Interviewer: The target is a cyclic nucleotide-binding domain-containing protein from unclassified Bdellovibrionales: MDFKSELGIELTTQQSIGGDKDAIILDDGEVLFRQGGPAKFFYIIHKGKIGLFNKSKDRFFLEEVMEQGEFLCEKHLFEELLLERYAVSLGKSEVLKVDINQMKQVLKDCPDWVRDLFNTINKRLISSLEILEKHQITDERLRKKIPLGKEQEEKIRKNILKK

The starting design is a 91-residue minibinder: DDDKSKFEFSSDELIEILMKLFNYRFELSKIVFDILVKFLDKKLDQYDEGDGSDDDEIEELEELKEEVEEIVEFSKKQKERILEGLKEKFD

The two are predicted to dock like this:
């Protein structure tokens, strides 16, 4: 029992919050959110994979694959921005959906130094990623890409354009 | 709309999610900093083999490496502080 208090940090990556209560079940190719939409929620990937796509002219390019335990749209807790990419399920996925305004209220009740430290960590992370990009440094731990078949790409394109 | 009430989390659940978010960002930062430090070490080794005519660039890289290493130590120390502060605030 006491080892769980020390392992509380590890358990945050291994155990689901909310179970099936607030989970969204996505079928292969189903769109979670679209570029340009309002950022009202952030998400936690409980199971499966979400592809993040950008649009160039008439084509959609996979930029990043997010996996179990990773977050989507969490930066909108600190910035009021529009969604910058299209999120599409790659295979069957389950995600938790968290209202940004509810979490902002929790952060508002925290001491200001908590919010400032989180912002500082994020800012330094972004700066470090920019240096890596400038020098074209890649690592499999950072951005995982999955080759998509022609049929899967067309299915995704159709689903994004459906609205 | 009535779908909004189905996605409400308790305050305790929101705190747990926030702690997971901080931990996730911290672990990601550790990976990025590890990659960056290794790149800077490799770059500095290349200049030591080359010559001395690039002293300004070498100095700049050494300063950047030192800054990144300080960020890593600072972030490690603050992670525990953040997690404890969140638990205390909502206990």

Where do they meet?

Designer: The binder's first helix crosses a largely hydrophobic target surface, from Phe42 and Met103 past Phe118 to Leu132 and Leu142. Its second helix lies against the target's Trp113, Leu117, Arg124 and Ile131. All structures and mutation effects here are computed predictions, not measurements.

Interviewer: Mutated residues are the binder's, and their contact partners the target's. Leu21 rests on Phe71 and Glu74. Does p.Leu21Ile improve recognition?

Designer: No, predicted recognition is unaffected, so we keep the starting design. Isoleucine retains both partners and adds Phe42, suggesting either hydrophobic shape fits.

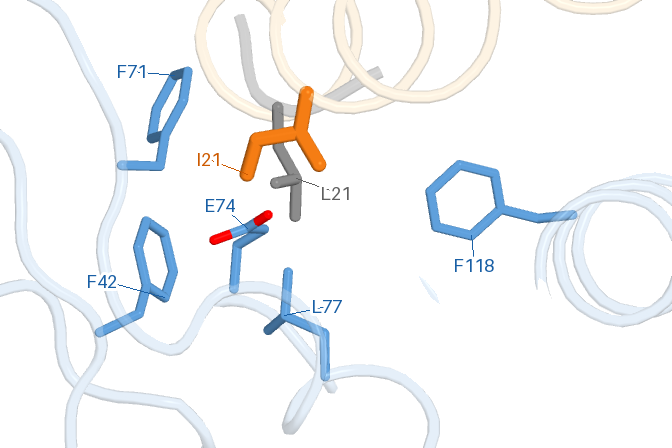
The p.Leu21Ile site near Phe42, Phe71 and Glu74, with the old side chain gray, the new orange and target residues blue. The close-ups each come from a single predicted structure, whose polar contacts are dashed; a bond that most other predictions lack is treated as absent in the text.

Interviewer: Glu8 grazes Lys21 and Gln102, Lys20 touches Ile17, and Arg81 lies on Trp113. With p.Glu8Asp/p.Lys20Glu/p.Arg81Met, would binding remain the same?

Designer: Yes, in the prediction, and we leave them out. Asp8 hydrogen-bonds to both neighbors, Glu20 moves to Phe71, and Met81 stays on Trp113, which apparently needs no charged partner.

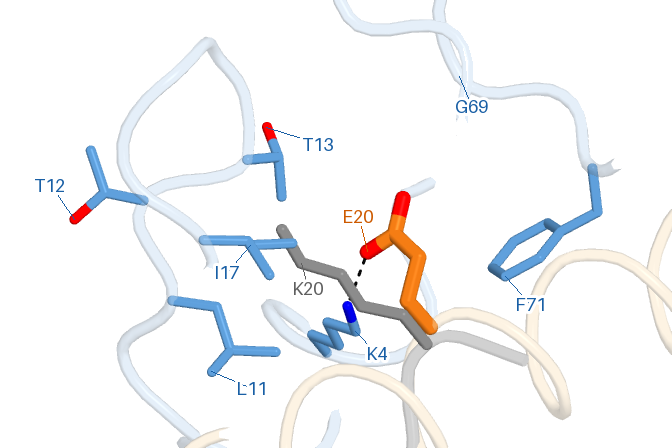
The p.Lys20Glu site with target Ile17 and Phe71.

Interviewer: Phe9 contacts Val98, and Phe33 contacts Ser128. Could you tell me whether p.Phe9Met/p.Phe33Ala improves affinity?

Designer: No, computed affinity is steady, so neither is adopted. Met9 adds Leu96 and a backbone hydrogen bond to Gln102, while Ala33 loses contact. The effects may be small or may cancel.

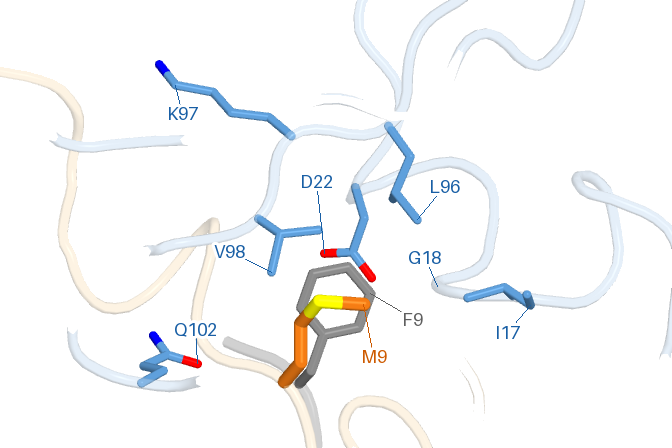
The p.Phe9Met site with target Leu96, Val98 and Gln102.

Interviewer: Phe22 sits against Val114 and Phe118. Is the p.Phe22Asn variant worth pursuing?

Designer: Yes, it is predicted to bind better and becomes the working design. Asn22 keeps only Phe118, but farther along, the binder's Arg25, Ile31 and Val32 gain Leu125, Leu142 and Leu132 respectively, while some other contacts lapse. Removing the bulky ring may let the helix settle differently.

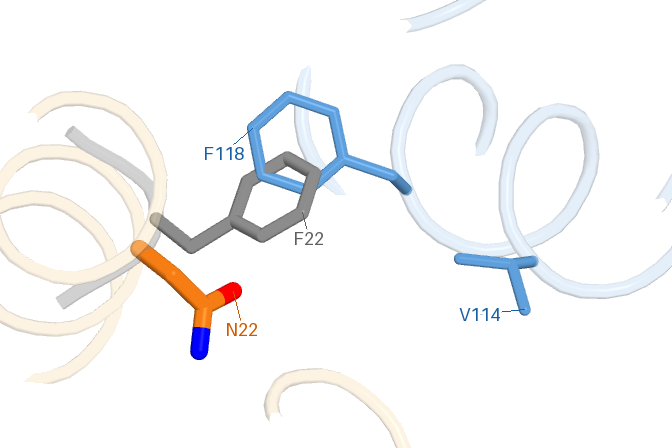
The p.Phe22Asn site with target Val114 and Phe118.

Interviewer: Lys20 touches Ile17, while Arg25 hydrogen-bonds to Asn122 and leans on Leu125. Does p.Lys20Arg/p.Arg25Gln improve recognition?

Designer: Yes, modelled recognition improves, and both join the working design. Arg20 stays on Ile17. Gln25 hydrogen-bonds to the Phe118 backbone and meets Ile121 and Leu125. A neutral side chain may suit those greasy neighbors, though either mutation could be responsible.

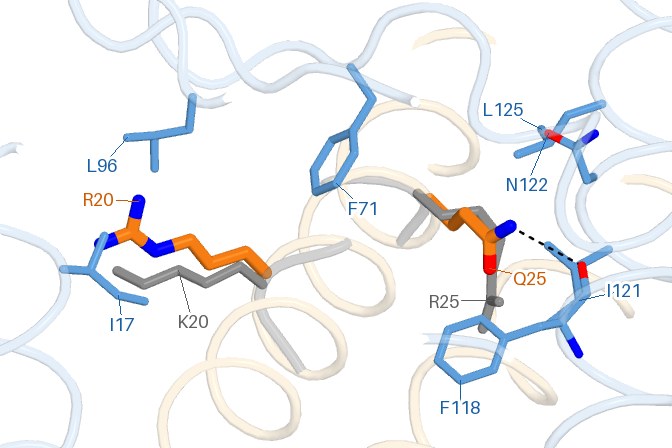
The p.Lys20Arg/p.Arg25Gln sites with target Ile17, Phe118, Ile121 and Leu125.

Interviewer: Gly85 has no lasting partner. If p.Gly85Glu were the only difference, would binding stay the same?

Designer: Yes, it is expected to, so glycine stays. Glutamate reaches Pro111, a contact probably too peripheral to matter.

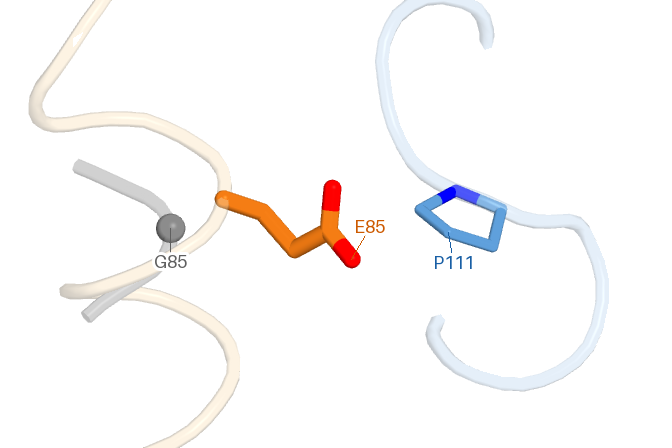
The p.Gly85Glu site with target Pro111.

Interviewer: Leu14 lies on Gln102, Met103 and Val106. Glu16 touches the target's Ile17, and the binder's own Ile17 nestles among that residue, Phe42, Ile44, Val98 and Met103. Does p.Leu14Tyr/p.Glu16Thr/p.Ile17Tyr raise affinity?

Designer: No, predicted affinity drops sharply, and the variant is discarded. No reliable bound arrangement emerges. Two large rings may overcrowd this patch, but no single mutation can be blamed.

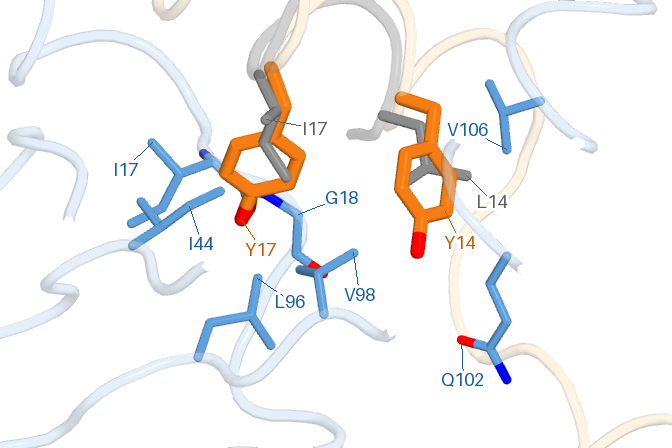
The p.Leu14Tyr/p.Ile17Tyr sites with target Ile17, Ile44, Val98 and Val106.

Interviewer: Leu36 contacts Leu132. Is p.Leu36Ile worth pursuing?

Designer: Not for binding, which is computed to be unchanged. Isoleucine still meets Leu132, presumably supplying similar hydrophobic surface.

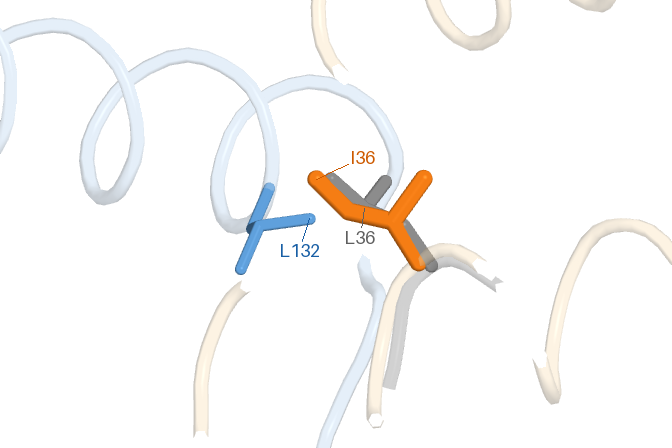
The p.Leu36Ile site with target Leu132.

Interviewer: Gln25 bonds to the Phe118 backbone beside Ile121 and Leu125, and Phe39 rests on Ile137. Is recognition better with p.Gln25Leu/p.Phe39Tyr?

Designer: No, predicted recognition worsens, so we pass. Both keep their hydrophobic partners, but Leu25 cannot make the side-chain hydrogen bond, and the binder's Glu57 loses its bond to His135. Those losses or tyrosine's added hydroxyl could contribute.

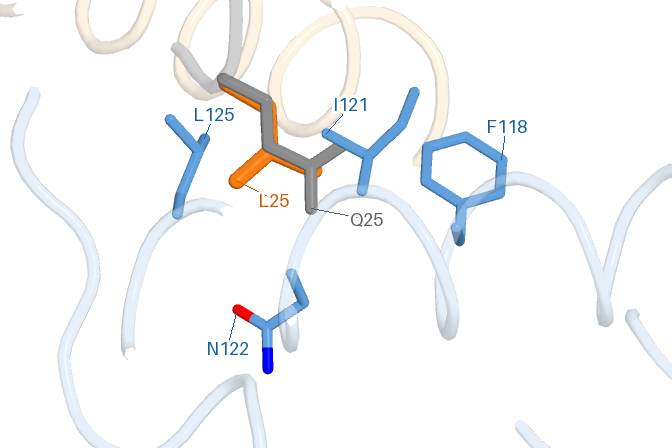
The p.Gln25Leu site with target Phe118, Ile121 and Leu125.

Interviewer: Lys6 only brushes Asp22. Would p.Lys6Thr alone leave binding the same?

Designer: Yes, modelled binding holds, and we keep lysine. Threonine finds no regular partner, so that faint contact probably contributes little.

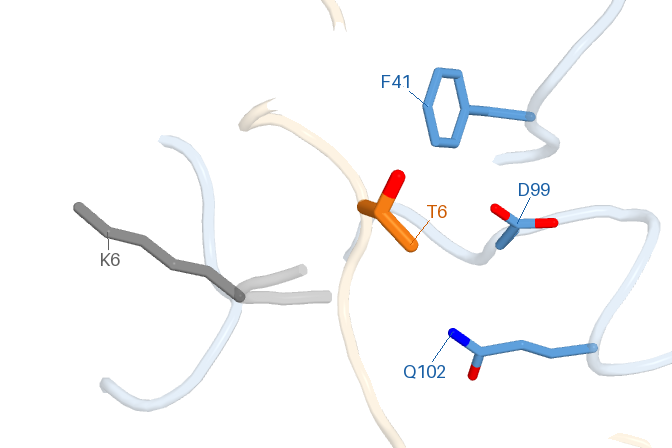
The p.Lys6Thr site near target Phe41, Asp99 and Gln102, with the old binder laid onto the new pose.

Interviewer: Asp12 has no stable contact, Glu16 touches Ile17, and Leu36 touches Leu132. I'd like to know whether p.Asp12Gln/p.Glu16Thr/p.Leu36Met improves affinity.

Designer: No, expected affinity drops, and we set it aside. The mutated positions keep the same contacts, so these don't explain the result. Elsewhere, the binder's Gln25 and Glu57 lose their hydrogen bonds and its Ile17 leaves Val98, hinting at a subtle reseating.

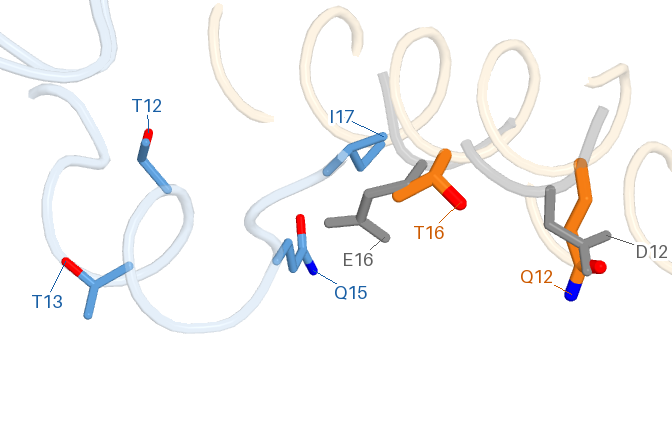
The p.Asp12Gln/p.Glu16Thr sites with target Gln15 and Ile17.

Interviewer: Glu8 lies against Gln102, Ile35 against Asp139 and Leu142, and Phe39 against Ile137. Is p.Glu8Trp/p.Ile35Arg/p.Phe39Pro worth pursuing?

Designer: No, it is predicted to bind far worse, with no trustworthy pose. Proline could disrupt the helix, arginine brings charge to a hydrophobic contact, and tryptophan adds bulk. Their shares can't be separated.

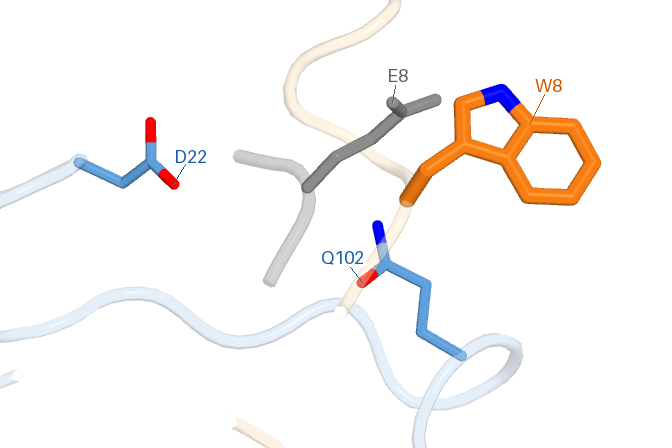
The p.Glu8Trp site near target Asp22 and Gln102, with the variant laid onto the earlier design's pose.

Interviewer: Gln25 still has its Phe118 bond, and Ser29 skims Leu125. Does p.Gln25Leu/p.Ser29Glu improve recognition?

Designer: No, computed recognition is unaffected, so the working design stands. The binder shifts, setting Leu25 on Phe118 and Ile121 and giving Glu29 a salt bridge with Arg124. Its second helix loses links to Lys134 and His135, perhaps offsetting the gain.

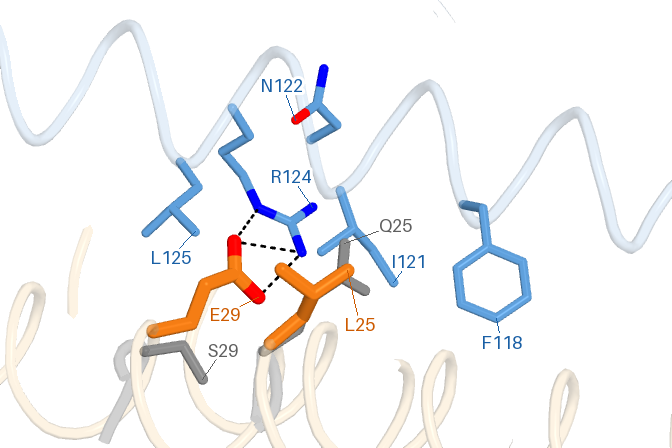
The p.Gln25Leu/p.Ser29Glu sites with target Phe118, Ile121, Arg124 and Leu125.

Interviewer: Glu57 hydrogen-bonds to His135, Leu64 covers Ser128 and Ile131, and Arg81 lies on Trp113. Would binding remain the same with p.Glu57Ile/p.Leu64Ala/p.Arg81Lys?

Designer: Yes, by prediction, and none is kept. Ile57 and Lys81 retain their neighbors, while Ala64 hardly reaches its own. This edge seems tolerant, and the His135 hydrogen bond looks dispensable.

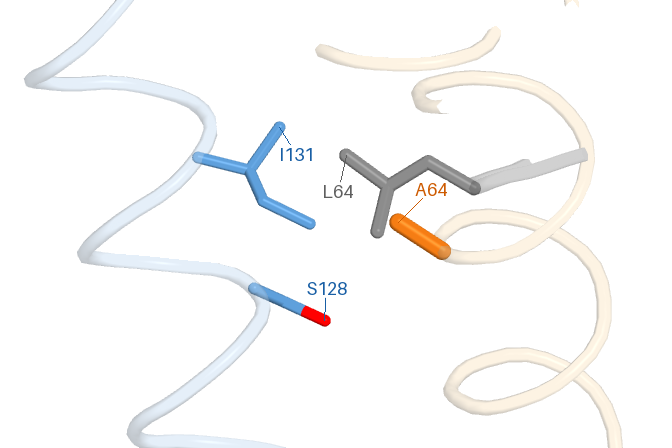
The p.Leu64Ala site with target Ser128 and Ile131.

Interviewer: Asn23 has no consistent partner, and Phe74 covers Leu117 and Ile121. Can you say whether p.Asn23Ala/p.Phe74Glu improves affinity?

Designer: No, modelled affinity falls, so both are dropped. Ala23 stays clear of the target, Glu74 keeps only Ile121, and the binder's Gln25 loses its hydrogen bond. Trading a ring for a charge on this hydrophobic patch is the likelier cause, though it isn't isolated.

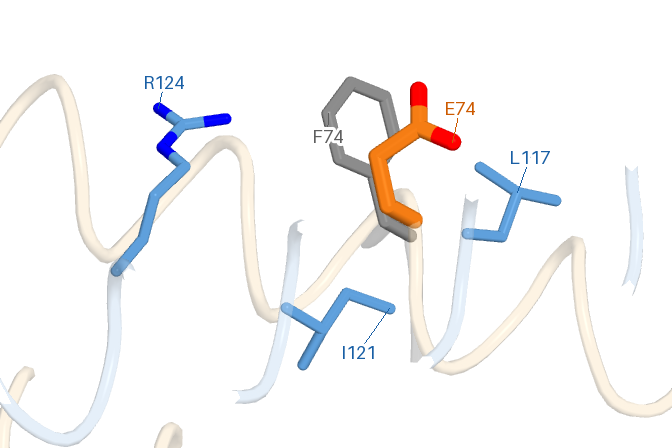
The p.Phe74Glu site with target Leu117, Ile121 and Arg124.

Interviewer: Lys6 brushes Asp22, Leu14 lies on Gln102, Met103 and Val106, and Gln25 sits by Phe118, Ile121 and Leu125. Is p.Lys6Ile/p.Leu14Lys/p.Gln25Leu worth pursuing?

Designer: Yes, it is expected to bind better and becomes the working design. The pose moves: Ile6 reaches Phe41 and Asp99, Lys14 keeps its partners, probably through its long carbon stem, and Leu25 meets Asn122, Leu125 and Ile126. Leucine at 25 has now accompanied a loss, a tie and a gain, so its value seems to depend on the accompanying mutations.

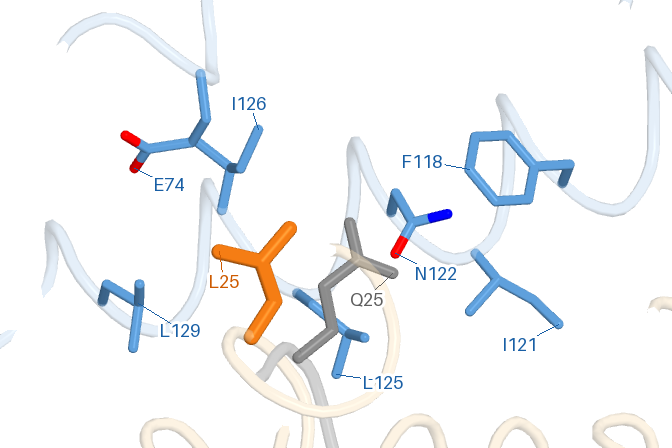
The p.Gln25Leu site with target Asn122, Leu125 and Ile126.

Interviewer: Ile35 touches Leu132, Asp139 and Leu142, and Phe90 rests on Pro111. Does p.Ile35Ala/p.Phe90Ile improve recognition?

Designer: No, predicted recognition worsens greatly, and we keep neither. Ala35 retains only Asp139, Ile90 comes away from the target, and the binder's Asn22 loses a hydrogen bond to Asn122. Shrinking both side chains probably loosens two hydrophobic anchors, though either could dominate.

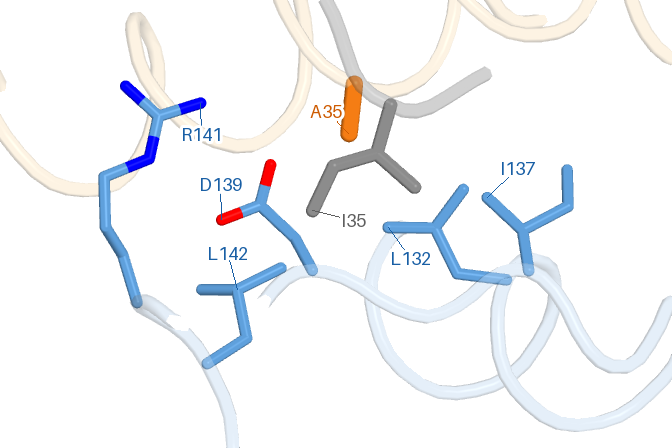
The p.Ile35Ala site with target Leu132, Asp139 and Leu142.

Interviewer: Which design is best overall?

Designer: The one carrying p.Lys6Ile/p.Leu14Lys/p.Lys20Arg/p.Phe22Asn/p.Arg25Leu, which is predicted to bind far better than the start, with a confidently modelled interface: DDDKSIFEFSSDEKIEILMRLNNYLFELSKIVFDILVKFLDKKLDQYDEGDGSDDDEIEELEELKEEVEEIVEFSKKQKERILEGLKEKFD

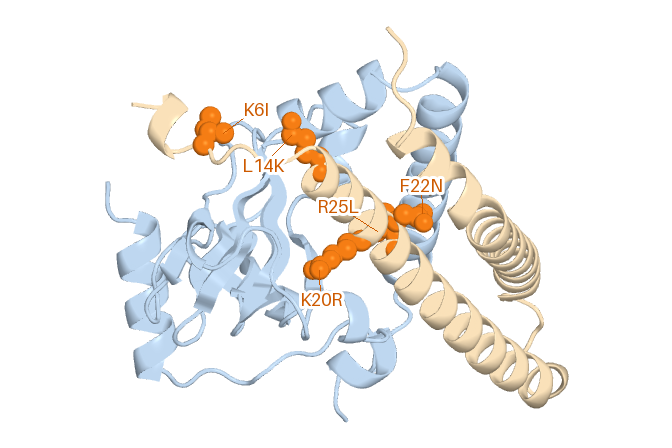
The final complex, target pale blue and binder pale orange, with side chains that differ from the start as orange spheres.

Interviewer: What does this target want from a binder?

Designer: The predictions favor a long hydrophobic face. The binder's Ile17, Leu18 and Leu21 cover the region around target Phe42, Met103 and Phe71, while its Val32, Ile35, Leu36 and Phe39 cover the stretch from Leu129 to Leu142. Binder Phe74 and Phe90 add rings against Leu117 and Pro111.

At binder position 22, asparagine is favored over phenylalanine, the only gain traced to a single mutation. Neutral residues at 25, arginine at 20, and isoleucine at 6 with lysine at 14 appear in favorable combinations. Positions 21 and 36 accept leucine or isoleucine, and 81 accepts several long side chains.

The predictions argue against paired tyrosines at 14 and 17, shrinking or charging 35, proline at 39 and charge at 74, although each warning comes from combined mutations. Extra contacts at the rim, by themselves, offer little predicted benefit.